The target is universal stress protein UspA from Oxalobacteraceae.

Target sequence: MIMYRNILLCYDGTEEGRNALTEGADVALAMKARTHLLAILRSTGADLAVESPGAALLFDDHHGAVRVLREGVDWLKSRRIDAEGQLVFGDPASHIATCARALGSDLIVVGHHHRSRLARWWGEAEDALLLERAPCSILVAIAGTPAKP

Starting binder sequence: QYYYLLIKKDPDRKEYELTVFKRKGGPGGFFLPLFKVKFFSNDDFDEEDIEEAVEEIKDFLKEDDEVDDEDIEEIIKIFKKILKEIIKIFKK

In silico complex, binder last:
Amino acid sequence: MIMYRNILLCYDGTEEGRNALTEGADVALAMKARTHLLAILRSTGADLAVESPGAALLFDDHHGAVRVLREGVDWLKSRRIDAEGQLVFGDPASHIATCARALGSDLIVVGHHHRSRLARWWGEAEDALLLERAPCSILVAIAGTPAKP
Amino acid sequence: QYYYLLIKKDPDRKEYELTVFKRKGGPGGFFLPLFKVKFFSNDDFDEEDIEEAVEEIKDFLKEDDEVDDEDIEEIIKIFKKILKEIIKIFKK
């Protein structure tokens, strides 16, 4: 039986990313693992605003980014996970690997949602880089097909 | 409904172990492994070998009543891409 003790949850600030984060949180609870949240924005708030028009009305680069991190931490807290959060901008694979190494993570959790460009970690050169550079095991939470309305 | 792909990385042996899971029993339940593949740095797999492995896994998943065909296609797509990237990593 594999038991993980230091889990790094990775999240892109989107609602789809938050749903995948929920799955990672359940793993952390089951293993009673130390948990750290890494929020990664690929670019400034301008790109986030384009993907979410409602956010564009209220979002600037600094305040919107801090809100994304706070929402992720609060979401985990509501599920009884007291995780420290960290926010970074840039390439996900490099930041995830660096953060995992610095924290001594033994599991990295990422989400995959095929319908969202912001929540799709595994469609670009980033997945190859993460596979190569990660210092530990990776768990990919894959969203299944929802039931028809 | 979520599926999980665990990519276990062994830095000493330069091997990857890929396991696909499904959660059983709802929230707080346990993880049910669906299939597992080990891949070692000295294996010489080509793209035809990948396609054969993927087809075998696809057939295995289709026998599980609890896995939708659309979910099978997505899982296989991700799995195939990860295998191709692992092979590239090992050849470098």

All structures and binding outcomes here are predicted by computation, and none is measured in an experiment.

## Mutant 1: helix 2

Do E70D and I82V make the binder less effective in the prediction?

Result: No, it is predicted to be about equally effective, so the starting design remains the parent sequence. The shorter D70 loses the hydrogen bond to target T145, while V82 still rests against target L131. Binder E74 also leaves target H114. These losses appear tolerable.

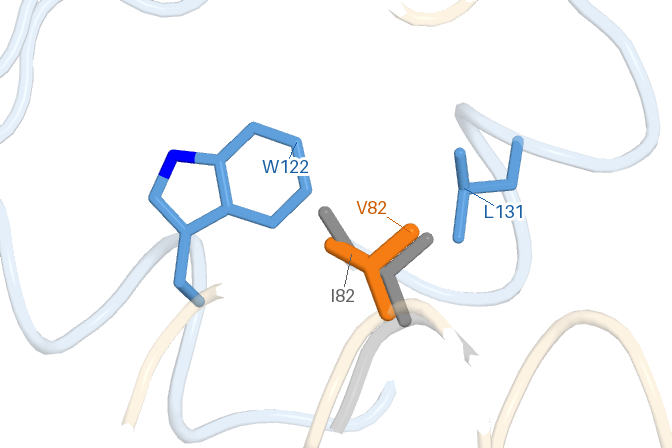
I82V beside target W122 and L131, with the old side chain gray, the new one orange and target residues blue. The close-ups each come from a single predicted structure, whose polar contacts are dashed; only those that persist from model to model count as bonds in the text.

## Mutant 2: strand 1 and position 71

Would Q1L, Y2M, K9F and D71N give a better predicted binder?

Result: No, a worse one is predicted. L1 keeps the backbone bond to target G144, but M2 loses tyrosine's reach to target N19 and A20, and N71 loses the bond to the side chain of target T145. Binder K9 donates hydrogen bonds to the backbone of target L131, E132 and A134, which a phenylalanine side chain cannot do. Any of these losses could contribute.

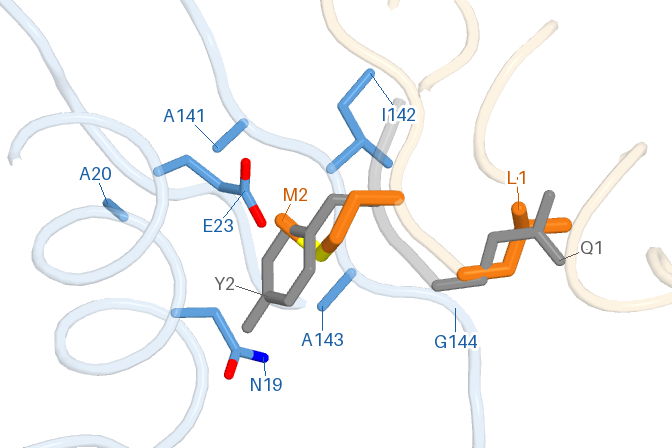
Y2M and Q1L near target N19, A20, E23 and A141 to G144.

## Mutant 3: positions 6 and 9

Is the mutant with L6F and K9N expected to be at least as good as the parent sequence?

Result: No, its predicted binding falls short. In strand 1, F6 extends leucine's contact with target L139 to target Y4, L107 and S137. The shorter N9 bonds to target A134 and S137 but gives up L131 and E132, which may outweigh the added packing.

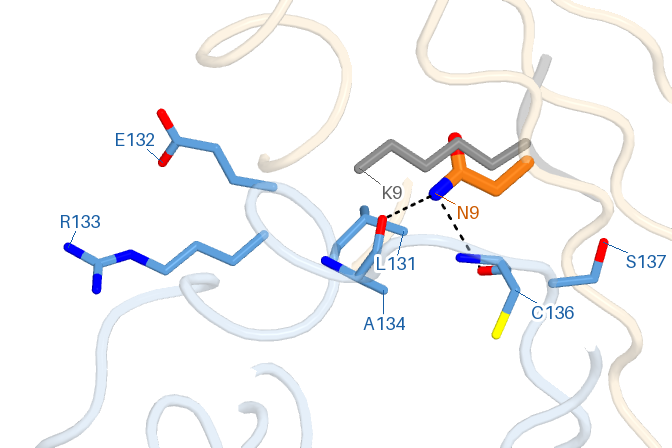
K9N beside target L131 to A134, C136 and S137.

## Mutant 4: strands and helix

What do Y2R, K9P, V37L and I82V do to modelled binding?

Result: Nothing notable; predicted binding holds steady, and the parent sequence stays. R2 trades broad packing for a salt bridge with target E23, while binder R23 loses its bridges to target E23 and D26. P9 lies against target C136, V82 adds target W122, and position 37 in strand 3 stays clear of the target. Losing the K9 hydrogen bonds is thus tolerated in this combination, perhaps through compensation.

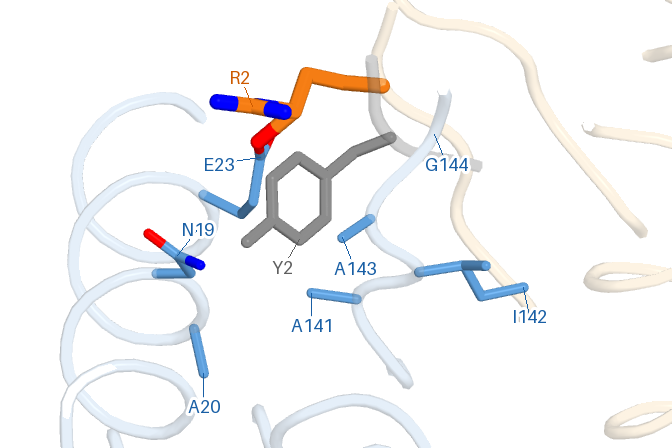
Y2R near target N19, A20, E23 and A141 to G144.

## Mutant 5: hydroxyl groups in strand 1

With L6T and K9Y, would the modelled binder hold the target more firmly?

Result: No, it is predicted to hold less firmly. T6 still meets target L139, though with less hydrophobic surface. Y9 finds no lasting contact in place of lysine's hydrogen bonds, and binder Y2, K8 and D71 each lose some packing. Either replacement could be responsible.

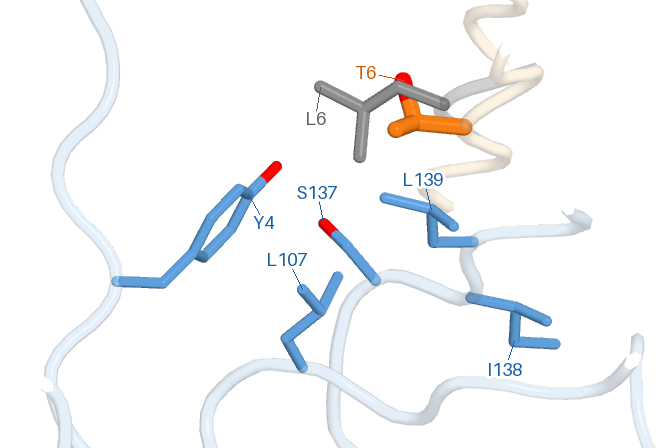
L6T among target Y4, L107 and S137 to L139.

## Mutant 6: rearranging charges

Do Y2R, K8E, E74R and E85L reduce the binder's predicted effectiveness?

Result: No, it is predicted to be more effective, and this mutant becomes the parent sequence. R2 forms a salt bridge with target E23 as binder R23 loses its own, and E8 only grazes target I2, where K8 rested. In helix 2, R74 bonds to target T145 instead of H112. L85 removes a negative charge beside target D127 and lies against target E124, D127 and L131, while binder K88 gains a bridge to target E124. A better charge match with these acidic patches is a plausible reason, though no replacement is tested alone.

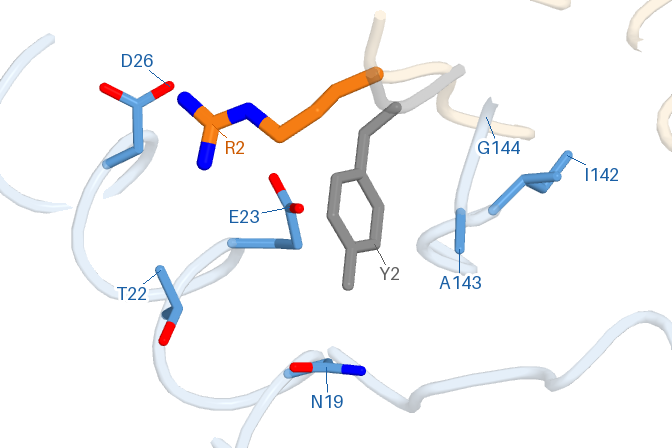
Y2R near target N19, T22, E23, D26 and I142 to G144.

## Mutant 7: positions 1 and 81

Would ordering Q1S with K81R be expected to give a better binder?

Result: Yes, a better binder is predicted, and both replacements join the parent sequence. S1 keeps the backbone bonds to target G144 and T145, and R81 keeps the salt bridge to target D127. Arginine may pair with the carboxylate more favorably, but the unchanged contacts do not explain the gain.

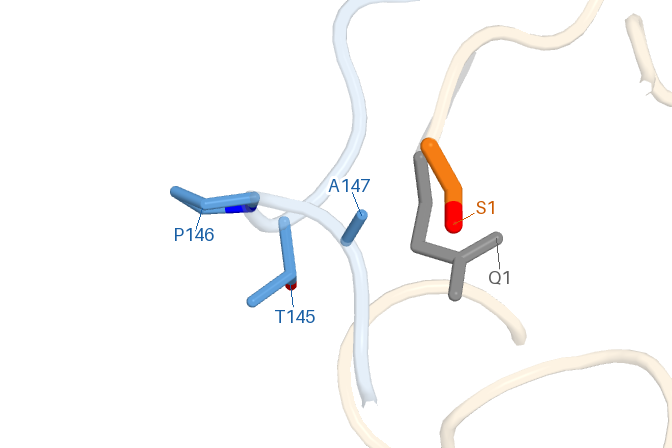
Q1S beside target T145, P146 and A147.

## Mutant 8: strand 1 and its loop

Does the mutant with K9F and R13K at least match the parent sequence in the prediction?

Result: No, it is predicted to fall short. F9 forfeits the hydrogen bonds to target L131, E132 and A134, and binder Y16 loses its bond to target L131. Since loop position 13 has no stable target contact either way, K9F is the likelier cause.

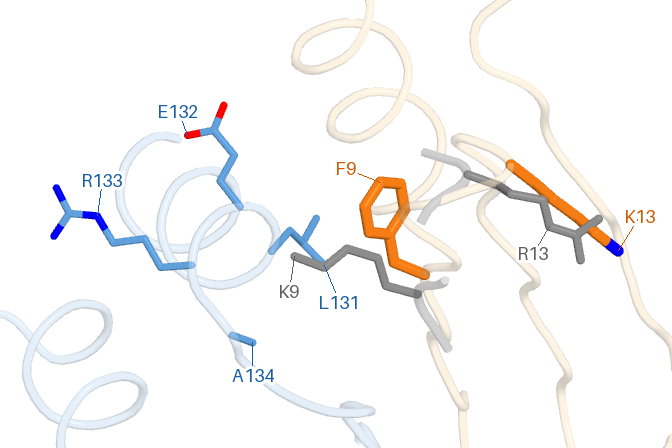
K9F and R13K with target L131 to A134.

## Mutant 9: exchanging basic residues

How do R13K and K77R affect predicted binding?

Result: Computed binding barely moves, and neither replacement is kept. Position 13 remains away from the target. In helix 2, R77 reaches target R117 and bonds to its backbone, where K77 had no regular partner. Binder K9 meanwhile loses its bond to target L131, so gain and loss may cancel.

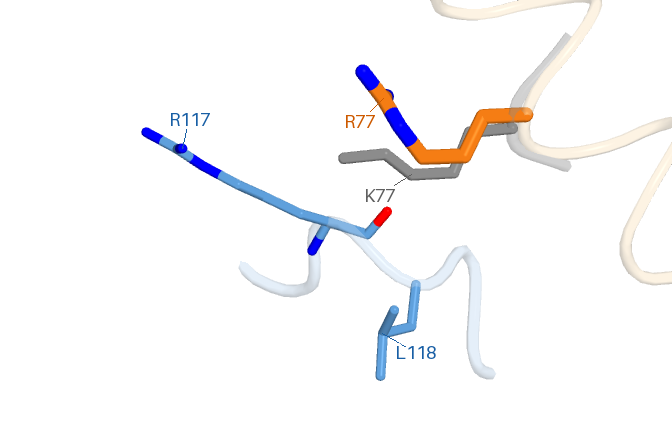
K77R beside target R117 and L118.

## Mutant 10: neighboring helical turns

Would R74E and K77R give a firmer predicted hold?

Result: No, the predicted hold is about as firm as before, and the parent sequence stays. E74 gives up the bond to target T145 and settles against target H114, while R77 gains a bond to target H112. Arginine at 74 therefore seems dispensable, at least when R77 is present.

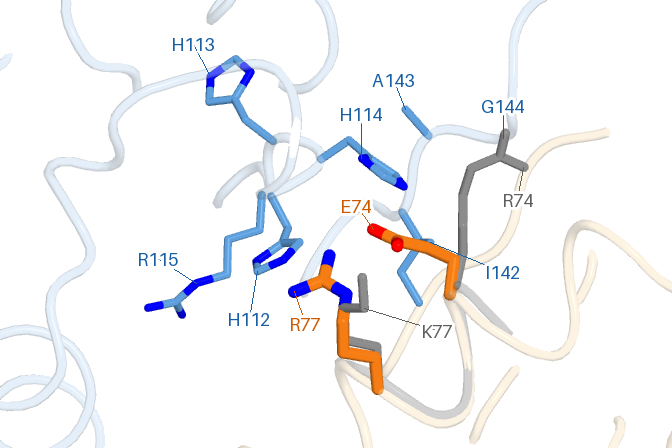
R74E and K77R near target H112 to R115 and I142 to G144.

## Mutant 11: larger residues in strand 1

Do L5W and K9R leave the modelled binder less effective?

Result: Yes, it is predicted to be far less effective. W5 keeps the backbone bond to target V140 and adds packing with target I142, while R9 bonds to target L131 and A134 but misses E132. Binder S1 loses its bond to target T145, and binder Y4 loses target V27 and the backbone of target E23. The bulky tryptophan may disturb how the strand sits, although K9R could share the blame.

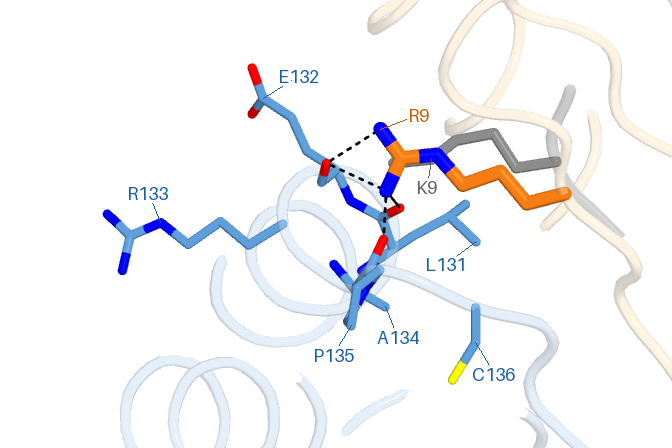
K9R beside target L131 to C136.

## Mutant 12: polar groups at scattered sites

Would I7Y, F31Y, D68Q and I78S yield a better binder in the prediction?

Result: No, a far worse one is predicted. Y7 keeps its backbone bond to target I138 but no longer packs against it. In strand 3, Y31 bonds to the backbone of target V27 while losing target M1 and A30. The small S78 retains target I142 but loses H112, and Q68 drops already faint contacts. Binder S1, Y16 and E70 also lose hydrogen bonds. Poorer hydrophobic fit at several sites is a reasonable inference.

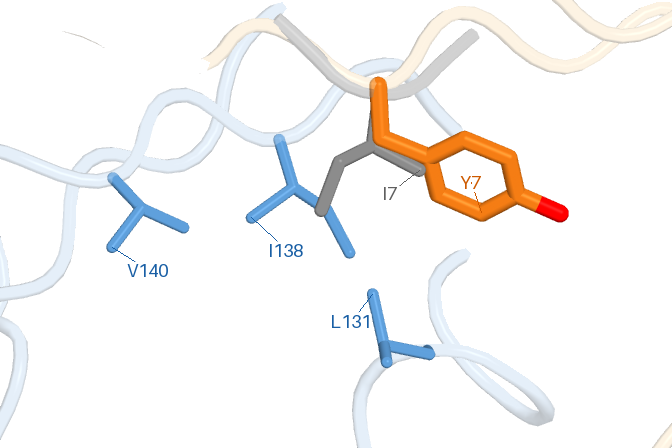
I7Y among target L131, I138 and V140.

## Mutant 13: removing charges

Is the mutant with E8I and R81Q predicted to keep up with the parent sequence?

Result: No, its computed binding is weaker. Position 8 only brushes target I2, Y4 and S137 with either residue. Neutral Q81 cannot form the salt bridge to target D127, and binder R23 also loses its bridge to target D26. The lost charge pairing probably accounts for the decline.

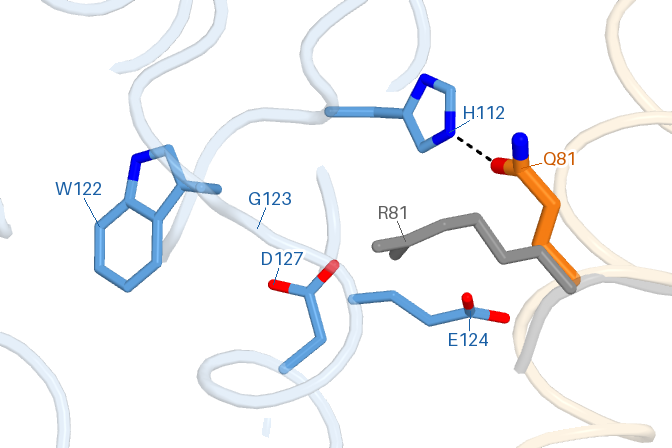
R81Q near target H112, W122, G123, E124 and D127.

## Mutant 14: positions 23 and 71

What do R23N and D71Y do to computed binding?

Result: They weaken predicted binding. In strand 2, N23 touches target E23 but lacks arginine's bridge to target D26. Y71 exchanges aspartate's bonds with target T145 for a bond to target I142 and packing along I142 to G144. Binder S1 also loses its backbone bonds to target G144 and T145. New packing apparently fails to repay the lost polar contacts.

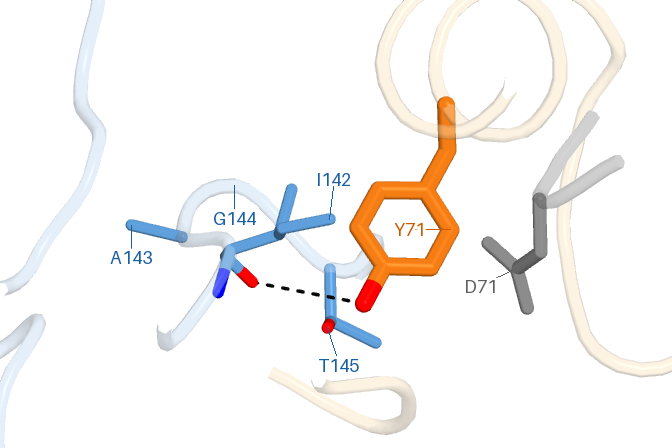
D71Y beside target I142 to T145.

## Mutant 15: the edge of the interface

With D68W and I86Q, is the binder expected to hold on more firmly?

Result: No, a looser hold is predicted. The loop residue W68 gains packing with target A147, where aspartate only skimmed that region, and position 86 scarcely meets target L131 either way. The cost may be indirect, since binder K9, R23 and E70 lose their links to target E132, D26 and T145, respectively.

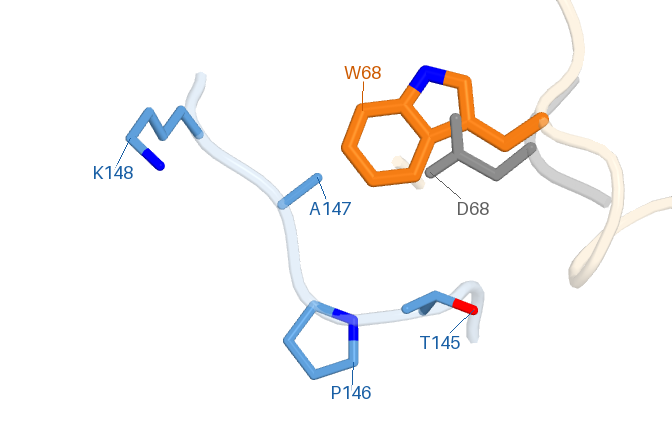
D68W beside target T145 to K148.

## Mutant 16: positions 8 and 23

Do E8L and R23E make predicted binding less effective?

Result: Yes, far less effective in the prediction. L8, like glutamate, hardly engages the target. R23E removes the bridge to target D26 and puts a negative charge near the acidic target residues E23 and D26. Binder F31 also loses target V27, and binder E70 its bond to target T145. Charge repulsion is a likely contributor, consistent with the smaller decline in the mutant carrying neutral N23.

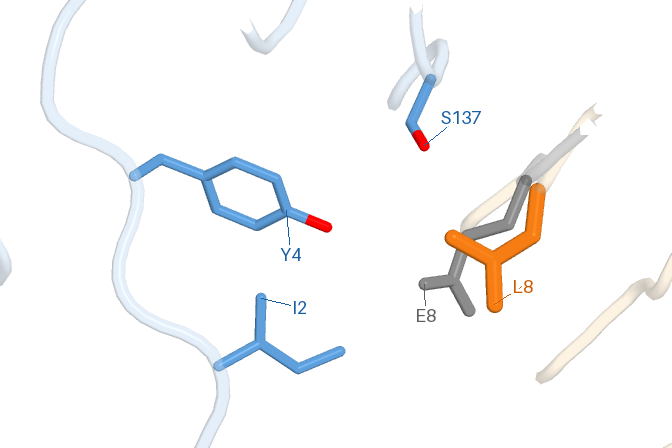
E8L near target I2, Y4 and S137.

## Mutant 17: the N-terminus, strand 2 and a loop

Would ordering S1N, Y16W, F21L and D68S give a better predicted binder?

Result: No, a worse one is expected. N1 loses the backbone bonds to target G144 and T145. W16 leans on target L131 but lacks tyrosine's bond to its backbone, L21 loses phenylalanine's contact with target M1, and S68 sheds only marginal contacts. With several losses at once, no single replacement can be blamed.

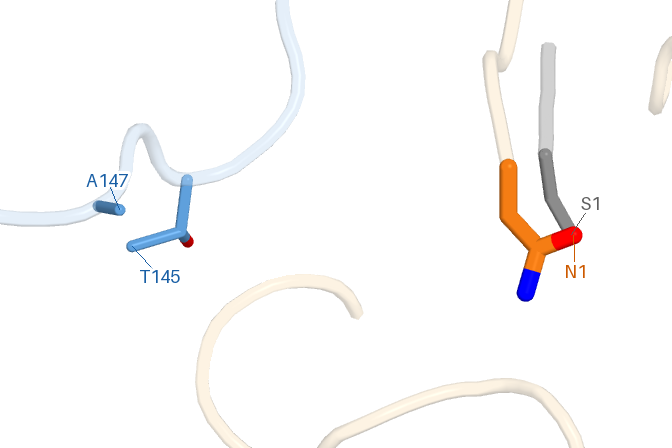
S1N beside target T145 and A147.

## Mutant 18: positions 9 and 16

Does the mutant with K9R and Y16I equal the parent sequence in predicted binding?

Result: No, it is predicted to fall short. R9 bonds to the backbone of target L131 and E132 but misses A134. I16 has no hydroxyl to offer target L131 and makes no lasting contact. Binder Y4, D71 and I89 lose contacts too. Thinner hydrogen bonding around the end of this target helix may explain the result.

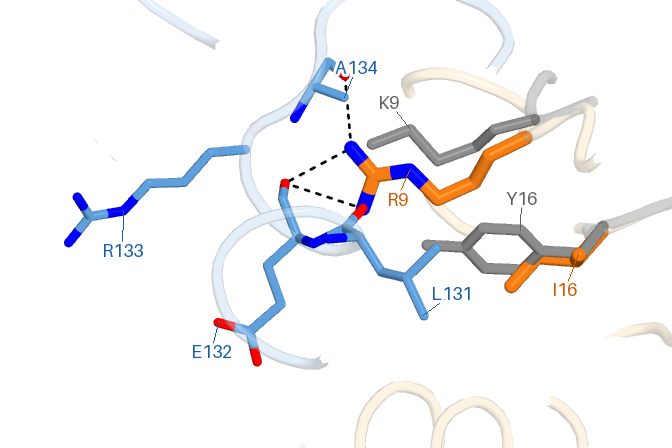
K9R and Y16I with target L131 to A134.

## What the target wants

The best design is mutant 7, which carries Q1S, Y2R, K8E, E74R, K81R and E85L. It is predicted to bind far better than the starting design, and its interface is modelled with confidence.

Final binder sequence: SRYYLLIEKDPDRKEYELTVFKRKGGPGGFFLPLFKVKFFSNDDFDEEDIEEAVEEIKDFLKEDDEVDDEDIERIIKIFKRILKLIIKIFKK

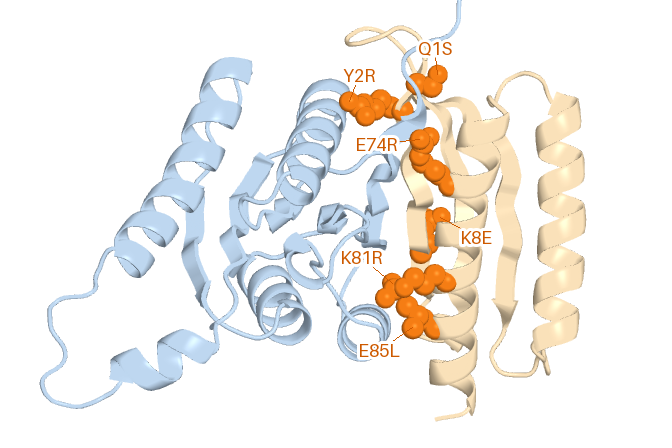
The whole final complex, with the target pale blue, the binder pale orange and side chains that differ from the start as orange spheres.

The predictions favor a binder whose first strand pairs with target I138 to T145 through the backbone of binder positions 1, 3, 5 and 7. Around it they favor keeping the aliphatic binder residues L5, L6, I7 and I78, with binder Y4, F21 and F31 supplying aromatic surface toward target M1, V27, A30 and L139.

They also favor positive charge opposite the target's acids: binder R2 at target E23, binder R23 at target D26 and binder R81 at target D127. Beside that last pair, the best design has an uncharged leucine at 85, which joins binder I89 over target L131. The preferred hydrogen-bonding side chains are binder K9 and Y16 for the backbone around target L131, and binder D71 for target T145.

Binder positions 13, 37, 70, 74, 77 and 82 appear more tolerant. The predictions disfavor mutants with an acid at 23, bulky aromatics at 5 or 7, serine at 78, or no positive charge at 23 or 81. Every mutant that replaces K9 also fares worse, except the one with proline. Because replacements are always tested in groups, each of these preferences remains an inference.